Side-chain requirements of a minibinder against a SET domain-containing protein

The starting design is a 64-residue helical minibinder that has no confidently modelled position on its target, a SET domain-containing protein. All structures and binding effects described here are computed from modelled interfaces rather than measured.

Target sequence: MVLEHSDAIEVRRSPGKGRGVFARRRIEAGEVIERVPVLVVPVEDLNQGSAWTSLGNYCFVWNKSTVALALGYGSLYNHSFRPNARYDDRGQQIKVFTSLREIEPGEEITVNYNGDPDDQSAVGFAVVEAKAEAPTRPRKRIKP

Starting binder sequence: SKIGFYIKFFNEILNGLKNGEMTDKKAEKYAKEIKKYSKEAKMLFRMMAKTQGVSEKEIAKFLN

Predicted complex (target, then binder):
């Protein structure tokens, strides 16, 4: 399979959030933004004795004893409680990112780190929300 | 669930336990925060704690 990187997205600096994934063109509601393979590893692989590697900052829970690093841009989307995209697992260790609504060029693409776009469970860091207003100056990245 | 920020927070807790720096007040405060997290995030805490040899008794202080 030729895995073509979508020409619809790019990585840019996201103020207050480090880097993020942004739309380069209009993305339609329900459009598949990206299909990416994941690397599934034992959670112990993130342990460096008295500390845990920063690699865990990019991983997803997979099952009771494993985590997954998403390839492509899959581990780089930022969190929102009002996301414009969702991710779902497919078959053979693939994550599919799908738009929940129309996304404009230049808009940041966000997902809910809890999985379900409507899940309001806390995420353990100060959340910077997009957009209709000016962003505040959050300390989102000081926790990771 | 994406786990990145939990790693730093959970590591702080686990280091406190290993170093003998976890007071009952600190444990209660952390447990209140963890209570707000998803089931999968709590599972991650348990996985990390077990990997580092933390007893079930100590783990329960944060998850129950």
């Amino acid at each position: 399979m030729v895995l073509e990187h979508s020409d619809a997205i790019e990585v840019r600096r996201s103020p207050g959030k480090g880097r993020g994934v942004f739309a380069r063109r209009r993305i339609e509601a329900g459009e598949v933004i990206e299909r990416v393979p994941v690397l599934v590893v034992p959670v112990e692989d993130l342990n460096q004795g008295s500390a845990w590697t920063s690699l865990g900052n990019y991983c997803f829970v997979w099952n009771k004893s494993t985590v997954a690093l998403a390839l492509g841009y899959g581990s780089l989307y930022n969190h929102s409680f009002r996301p414009n995209a969702r991710y779902d697992d497919r078959g053979q260790q693939i994550k599919v990112f799908t738009s929940l609504r129309e996304i404009e060029p230049g808009e940041e693409i966000t997902v809910n780190y809890n999985g379900d776009p409507d899940d309001q469970s806390a995420v353990g860091f100060a959340v910077v929300e997009a957009k209709a207003e000016a962003p505040t100056r959050p300390r989102k990245r000081i926790k990771p | 669930s994406k786990i990145g920020f939990y790693i730093k927070f959970f590591n702080e807790i686990l280091n406190g336990l290993k170093n003998g720096e976890m007071t009952d007040k600190k444990a209660e405060k952390y447990a209140k925060e963890i209570k707000k997290y998803s089931k999968e995030a709590k599972m991650l805490f348990r996985m990390m704690a077990k990997t580092q040899g933390v007893s079930e008794k100590e783990i329960a202080k944060f998850l129950n």

Substitutions are always made in the binder. Each variant is built on and compared with the baseline, the best design up to that point.

Applied to the starting design, p.Thr51Arg yields a binder predicted to be about equivalent. Neither threonine nor the long, charged arginine in the third helix gives a reliable pose, so there are no contacts to compare. Threonine stays.

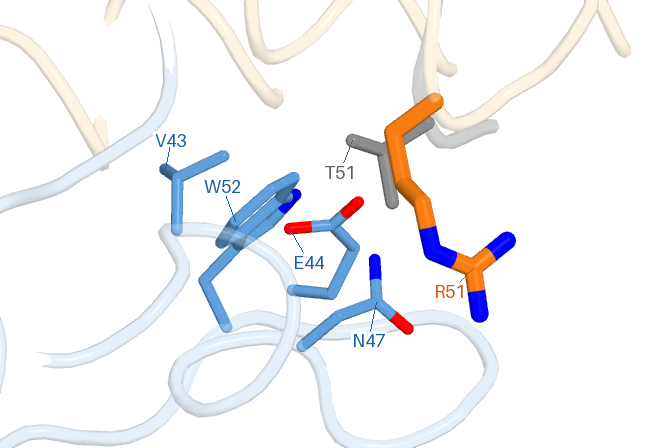
The p.Thr51Arg site near target Val43, Glu44, Asn47 and Trp52, with the old side chain in gray, the new in orange and target residues in blue. Dashes in these pictures mark polar contacts in a single prediction; the text follows the consensus of the predictions, so the two can differ.

If p.Phe5Pro is tested, it should come out far ahead of the baseline. A defined pose emerges, with proline in the first helix resting against target Tyr113 and Val123. Its compact ring restricts the backbone and suits the beginning of a helix, so it may both organise the binder's N-terminus and fit where phenylalanine cannot. This variant becomes the baseline.

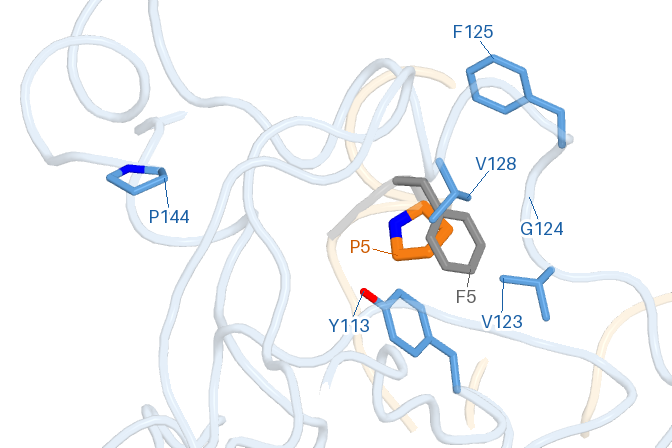
The p.Phe5Pro site with target Tyr113, Val123, Gly124 and Phe125.

The predicted outcome of p.Met48Asn for engagement of the target is a loss. Methionine in the third helix lies against target Trp52. Asparagine still touches that ring and adds a hydrogen bond, while several other contacts rearrange. The new bond probably fails to compensate for a larger nonpolar side chain, and methionine is retained.

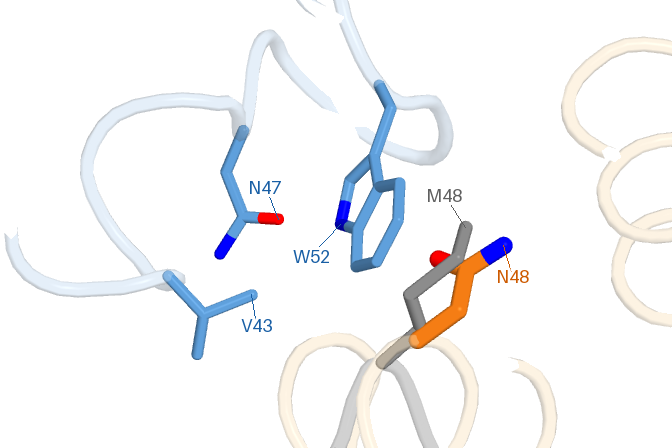
The p.Met48Asn site with target Val43, Asn47 and Trp52.

The binder bearing p.Asn15Thr is predicted to perform like the baseline. Asparagine in the first helix touches target Ser50 and hydrogen-bonds to its backbone, whereas threonine makes no persistent contact. That bond appears to contribute little, and the baseline is unchanged.

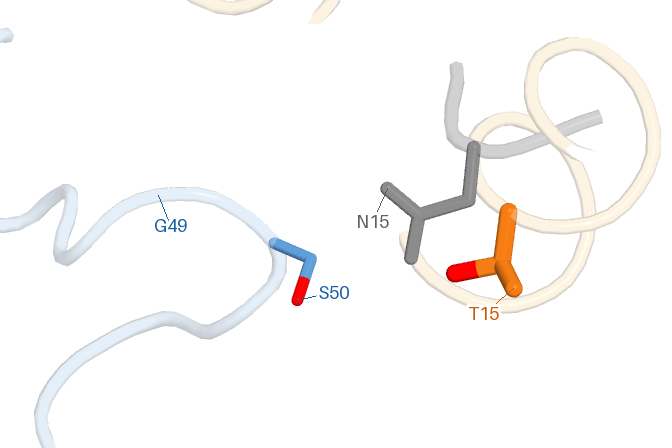
The p.Asn15Thr site with target Gly49 and Ser50.

Applied together, p.Ile3Val/p.Thr51Val yield a binder predicted to be tighter. In the N-terminal loop, Val3 keeps isoleucine's backbone bond to target Cys59 and its packing against Gly56, Cys59, Phe60 and Val61, giving up only Val67. Binder Val51 replaces a hydroxyl with a methyl and extends its contacts from target Glu44 to Asn47 and Trp52. Binder Gly4 also gains a backbone bond to target Gly56. Neither substitution can be credited alone, and both are carried forward.

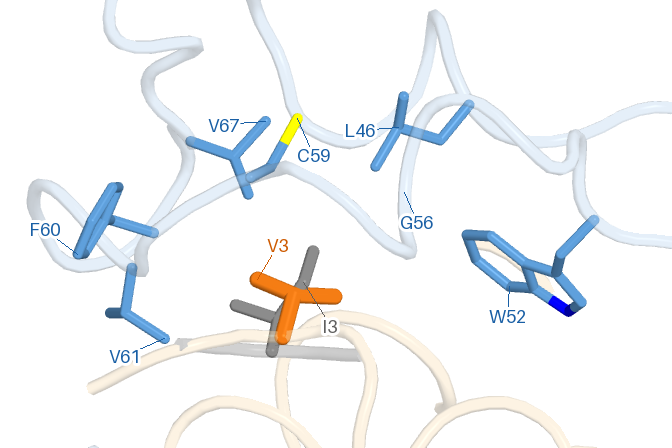
The p.Ile3Val site with target Gly56, Cys59, Phe60, Val61 and Val67.

If tested, p.Tyr6Phe should fall behind the baseline. Both rings, projecting from the first helix, lie against target Val123 and Gly124, but only tyrosine hydrogen-bonds to the backbone of Ala122. Its hydroxyl plausibly helps to locate the helix, so tyrosine is kept.

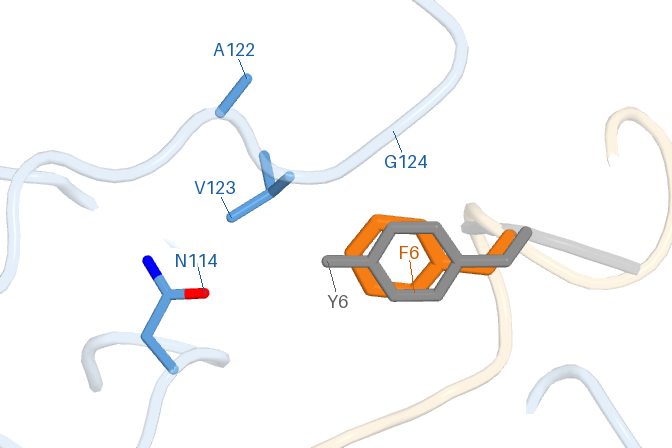
The p.Tyr6Phe site with target Asn114, Ala122, Val123 and Gly124.

For p.Val3Tyr, the computed outcome is a large loss. Valine fits against the target from Cys59 to Val61, whereas the tyrosine variant cannot be placed reliably. The aromatic ring is probably too bulky for this site, and it is not adopted.

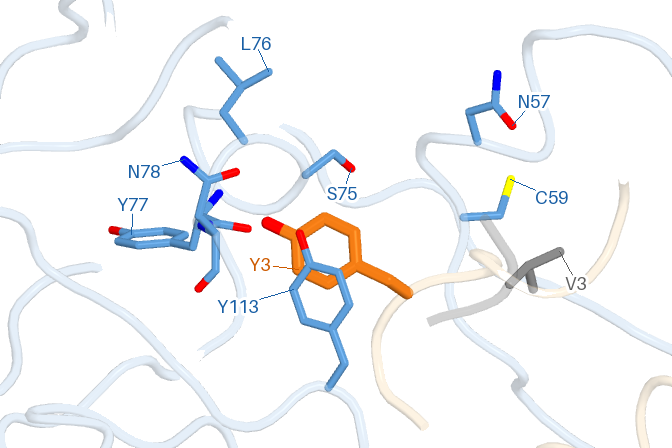
The p.Val3Tyr variant laid onto the earlier pose, near target Asn57, Cys59, Ser75 and Tyr113.

The binder bearing p.Lys36Tyr is expected to underperform the baseline. Either residue, in the second helix, forms a main-chain bond with target Ala122, and binder Tyr6 even gains a hydrogen bond to target Asn114. These contacts do not explain the decline. Lysine remains.

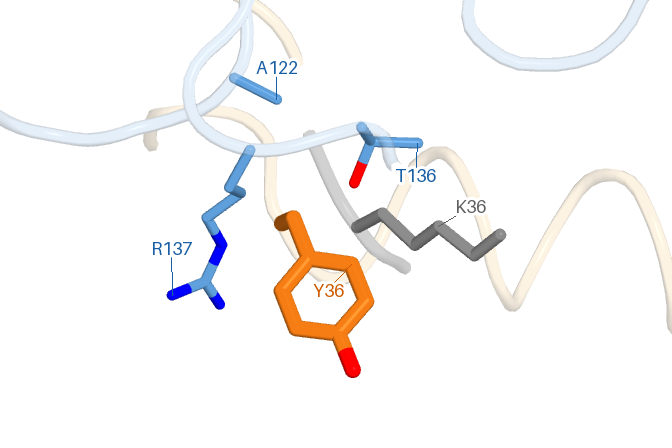
The p.Lys36Tyr site with target Ala122, Thr136 and Arg137.

Introducing p.Gln52Ile yields a binder predicted to be much looser. Glutamine in the third helix hydrogen-bonds to the backbone of target Gly49 and leans on target Trp52. With isoleucine the binder takes a different pose, in which this residue meets target Leu3 and Leu71. The amide, which is retained, may help to specify the original orientation.

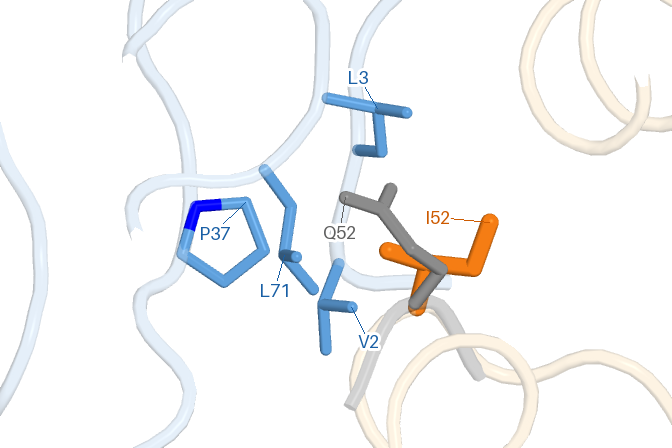
The p.Gln52Ile site, with the old binder laid onto the new pose, near target Val2, Leu3, Pro37 and Leu71.

If p.Val3Gly is tested, it should finish far behind the baseline. Valine's packing and its backbone bond to target Cys59 disappear, as do hydrogen bonds from binder Lys2, Gly4 and Asn11. Glycine probably leaves the site empty and the loop too flexible, and valine stays.

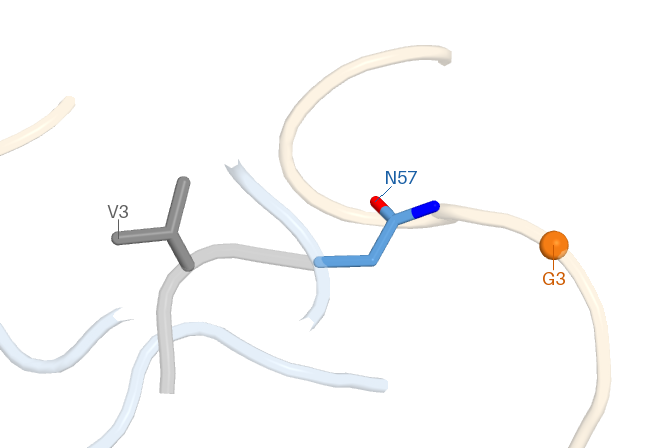
The p.Val3Gly site, with the old binder laid onto the new pose, near target Asn57.

The predicted result of p.Val3Leu is a large loss of engagement. Leucine preserves the bond to target Cys59 and reaches Val67 in place of Gly56, but binder Lys2 loses its bond to target Tyr58, and binder Ile7 leaves target Trp52. Valine and isoleucine both branch at the β-carbon, which favors an extended backbone, while leucine branches farther out. Shape therefore seems to matter alongside hydrophobicity, and leucine is set aside.

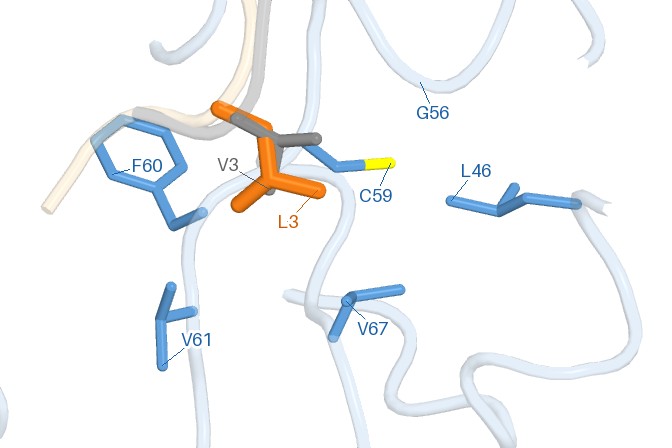
The p.Val3Leu site with target Gly56, Cys59, Phe60, Val61 and Val67.

The binder bearing p.Pro5Ser is predicted to underperform the baseline by a wide margin. Proline now nestles against target Tyr113, Val123 and Phe125, whereas serine only grazes Asn57, Gly124 and Phe125. A small polar residue apparently supplies neither the nonpolar surface nor the rigidity required. Proline is kept.

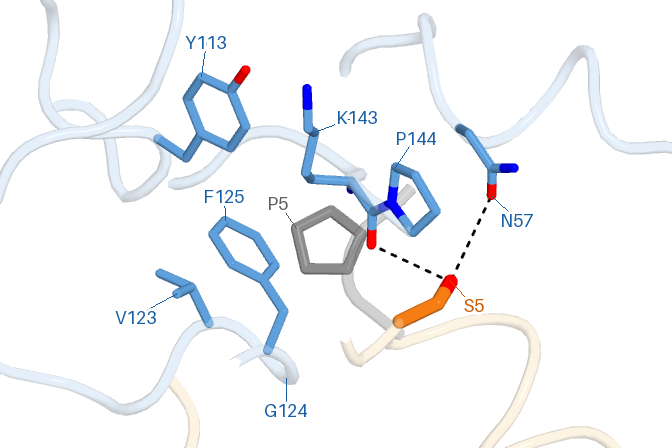
The p.Pro5Ser site with target Asn57, Tyr113, Val123, Gly124 and Phe125.

Applied to the baseline, p.Pro5Tyr yields a much looser binder in the model. Tyrosine touches target Gly124 and Phe125 but abandons Tyr113 and Val123. The pose shifts, and binder Ser1 loses its backbone bond to target Val61. As with the original phenylalanine, a large ring seems a poor replacement for proline, and the baseline stands.

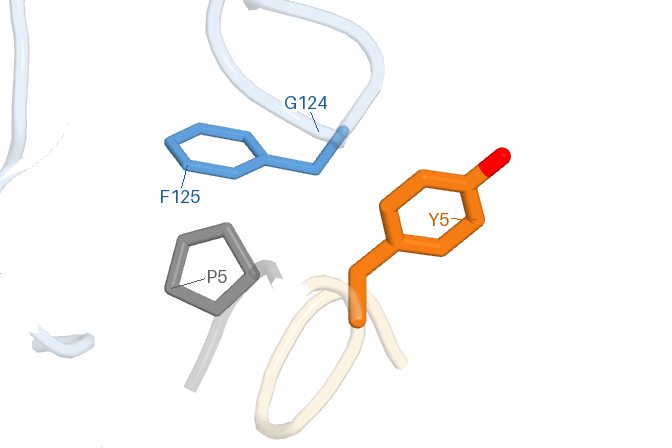
The p.Pro5Tyr site, with the old binder laid onto the new pose, beside target Gly124 and Phe125.

If tested, p.Pro5Gln should trail the baseline badly. Proline's contacts with target Tyr113, Val123 and Phe125 give way to a model with no dependable placement. Flexible, polar glutamine is not adopted, and the comparison again suggests a need for a compact, rigid ring.

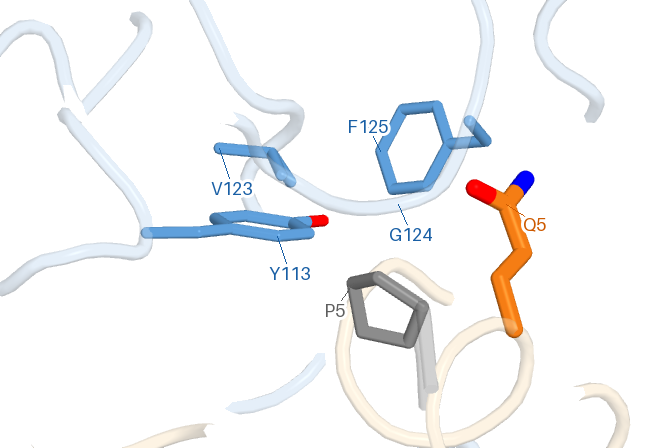
The p.Pro5Gln variant laid onto the earlier pose, with target Tyr113, Val123, Gly124 and Phe125.

The computed outcome of p.Asn15Asp/p.Met47Lys is a large loss. In the baseline, binder Asn15 only brushes target Ser50, while binder Met47, in the third helix, packs against target Val43, Lys64, Ser65 and Thr66. The variant has no well-defined pose and is discarded. A positive charge beside target Lys64 could be unfavorable, but its effect cannot be separated from that of the aspartate.

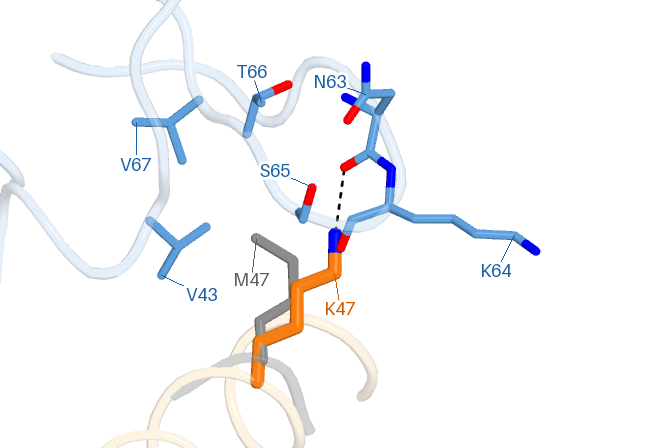
The p.Met47Lys site with target Val43, Lys64, Ser65 and Thr66.

The binder bearing p.Ile7Thr is expected to perform far below the baseline. Isoleucine in the first helix covers target Trp52 and Gly56. Threonine exchanges this packing for a hydrogen bond to target Asn57, and binder Tyr6 switches its bond from target Ala122 to Asn114. Nonpolar contact seems the more valuable here, so isoleucine remains.

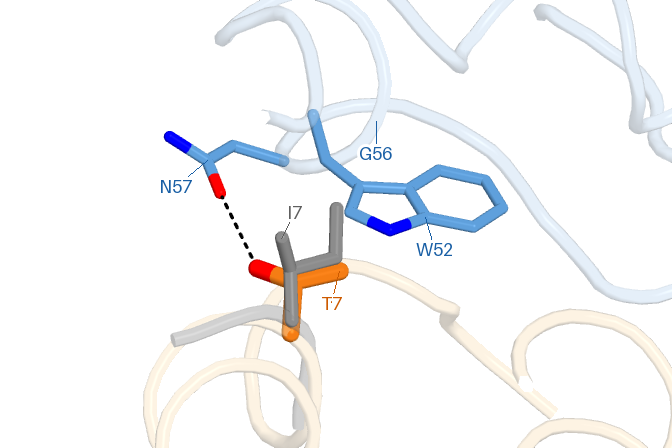
The p.Ile7Thr site with target Trp52, Gly56 and Asn57.

In combination, p.Val3Asp/p.Ser38His yield a binder predicted to be far looser, and no reliable pose survives. Aspartate puts a charge where valine meets a largely nonpolar surface. Histidine replaces a loop serine that only skims target Asn114, Asp119 and Ser121. The sensitivity of position 3 makes aspartate the likelier cause, although this variant does not isolate it. Neither is kept.

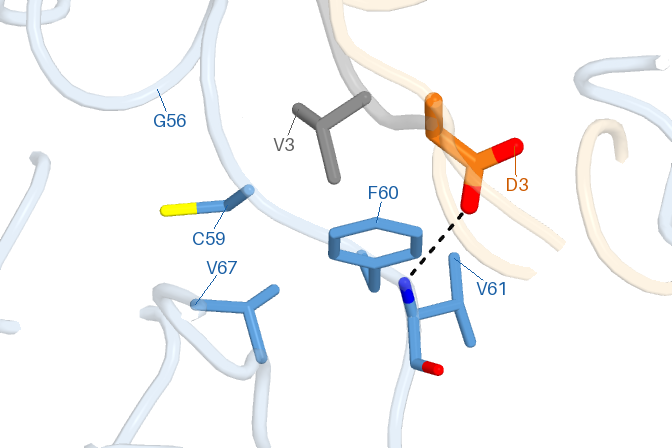
The p.Val3Asp site with target Gly56, Cys59, Phe60, Val61 and Val67.

If p.Lys2Arg/p.Val3Leu is tested, it should land far behind the baseline. Binder Lys2 hydrogen-bonds to the backbones of target Tyr58, Ser75 and Tyr113; arginine keeps the latter two and trades Tyr58 for Asn57 and Tyr77. Leucine adds target Val67 to valine's contacts, but binder Ile7 again leaves target Trp52. Since leucine alone is predicted to be very costly, arginine evidently does not rescue it, though its own effect is unknown. The pair is dropped.

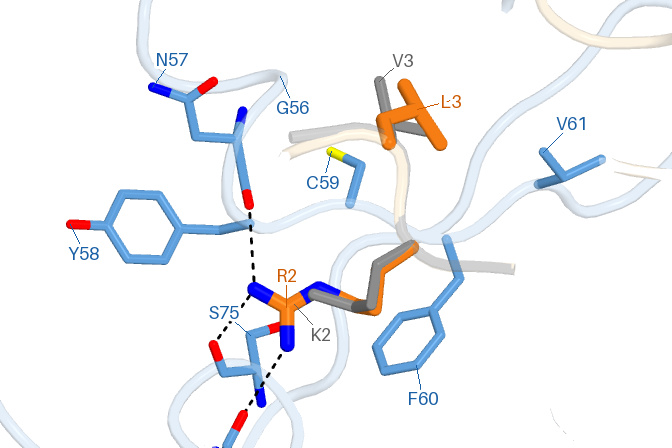
The p.Lys2Arg/p.Val3Leu sites with target Asn57, Tyr58, Cys59, Phe60, Val61, Ser75 and Tyr77.

The predicted outcome of p.Ser1Val for engagement is an improvement. Valine keeps serine's backbone bond to target Val61, adds packing against Val61 and Asn114, and hydrogen-bonds through its main chain to target Tyr87. Binder Glu40 also reaches target Val61, while binder Val3 and Gly4 lose contact with target Gly56. A nonpolar, β-branched residue probably seats the extended terminus better, and it is carried forward.

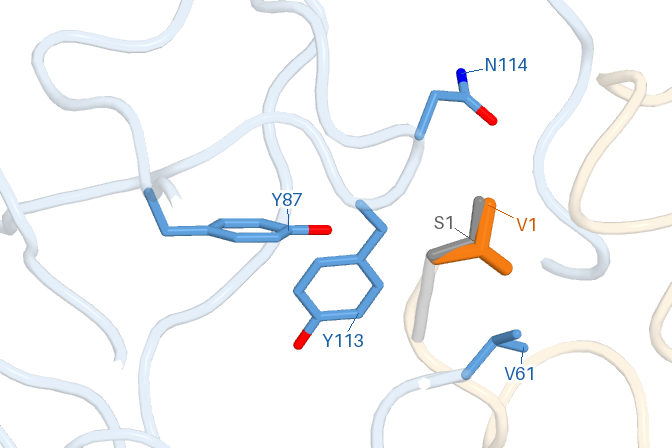
The p.Ser1Val site with target Val61, Tyr87, Tyr113 and Asn114.

The best design overall is thus p.Ser1Val/p.Ile3Val/p.Phe5Pro/p.Thr51Val, which has a confidently modelled interface and is predicted to bind far better than the starting design.

Final binder sequence: VKVGPYIKFFNEILNGLKNGEMTDKKAEKYAKEIKKYSKEAKMLFRMMAKVQGVSEKEIAKFLN

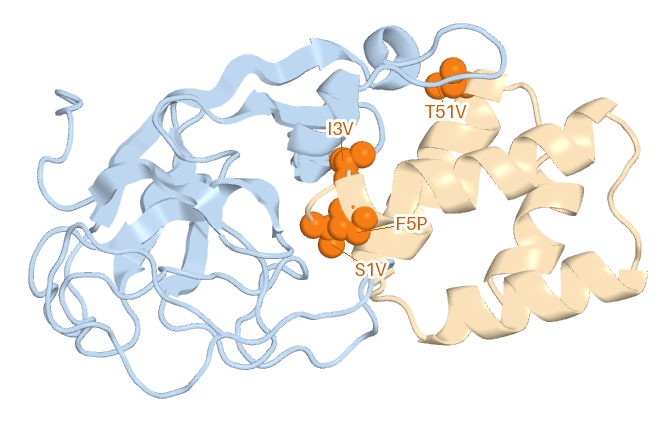
The final complex, with the target in pale blue, the binder in pale orange and side chains that differ from the start as orange spheres.

The predictions favor a binder whose extended N-terminus forms backbone bonds with target Cys59, Val61 and Tyr113. Valine suits position 1, Lys2 reaches several target backbone groups, and position 3 appears to need a nonpolar, β-branched side chain. In the first helix, the models prefer proline at position 5 against target Tyr113 and Val123 to Phe125, followed by a tyrosine whose hydroxyl reaches target Ala122. Around target Trp52, they favor nonpolar binder residues Ile7 and Met48, together with the amide of binder Gln52. Binder Met47 and Val51 extend this surface, although their individual contributions are unresolved, while position 15 tolerates threonine.

The same predictions argue against glycine, leucine, tyrosine and probably aspartate at binder position 3, any of the tested alternatives to proline at position 5, and tyrosine at position 36. They also disfavor removing the hydrogen-bonding groups at positions 6 and 52, or trading nonpolar packing on target Trp52 for a new hydrogen bond.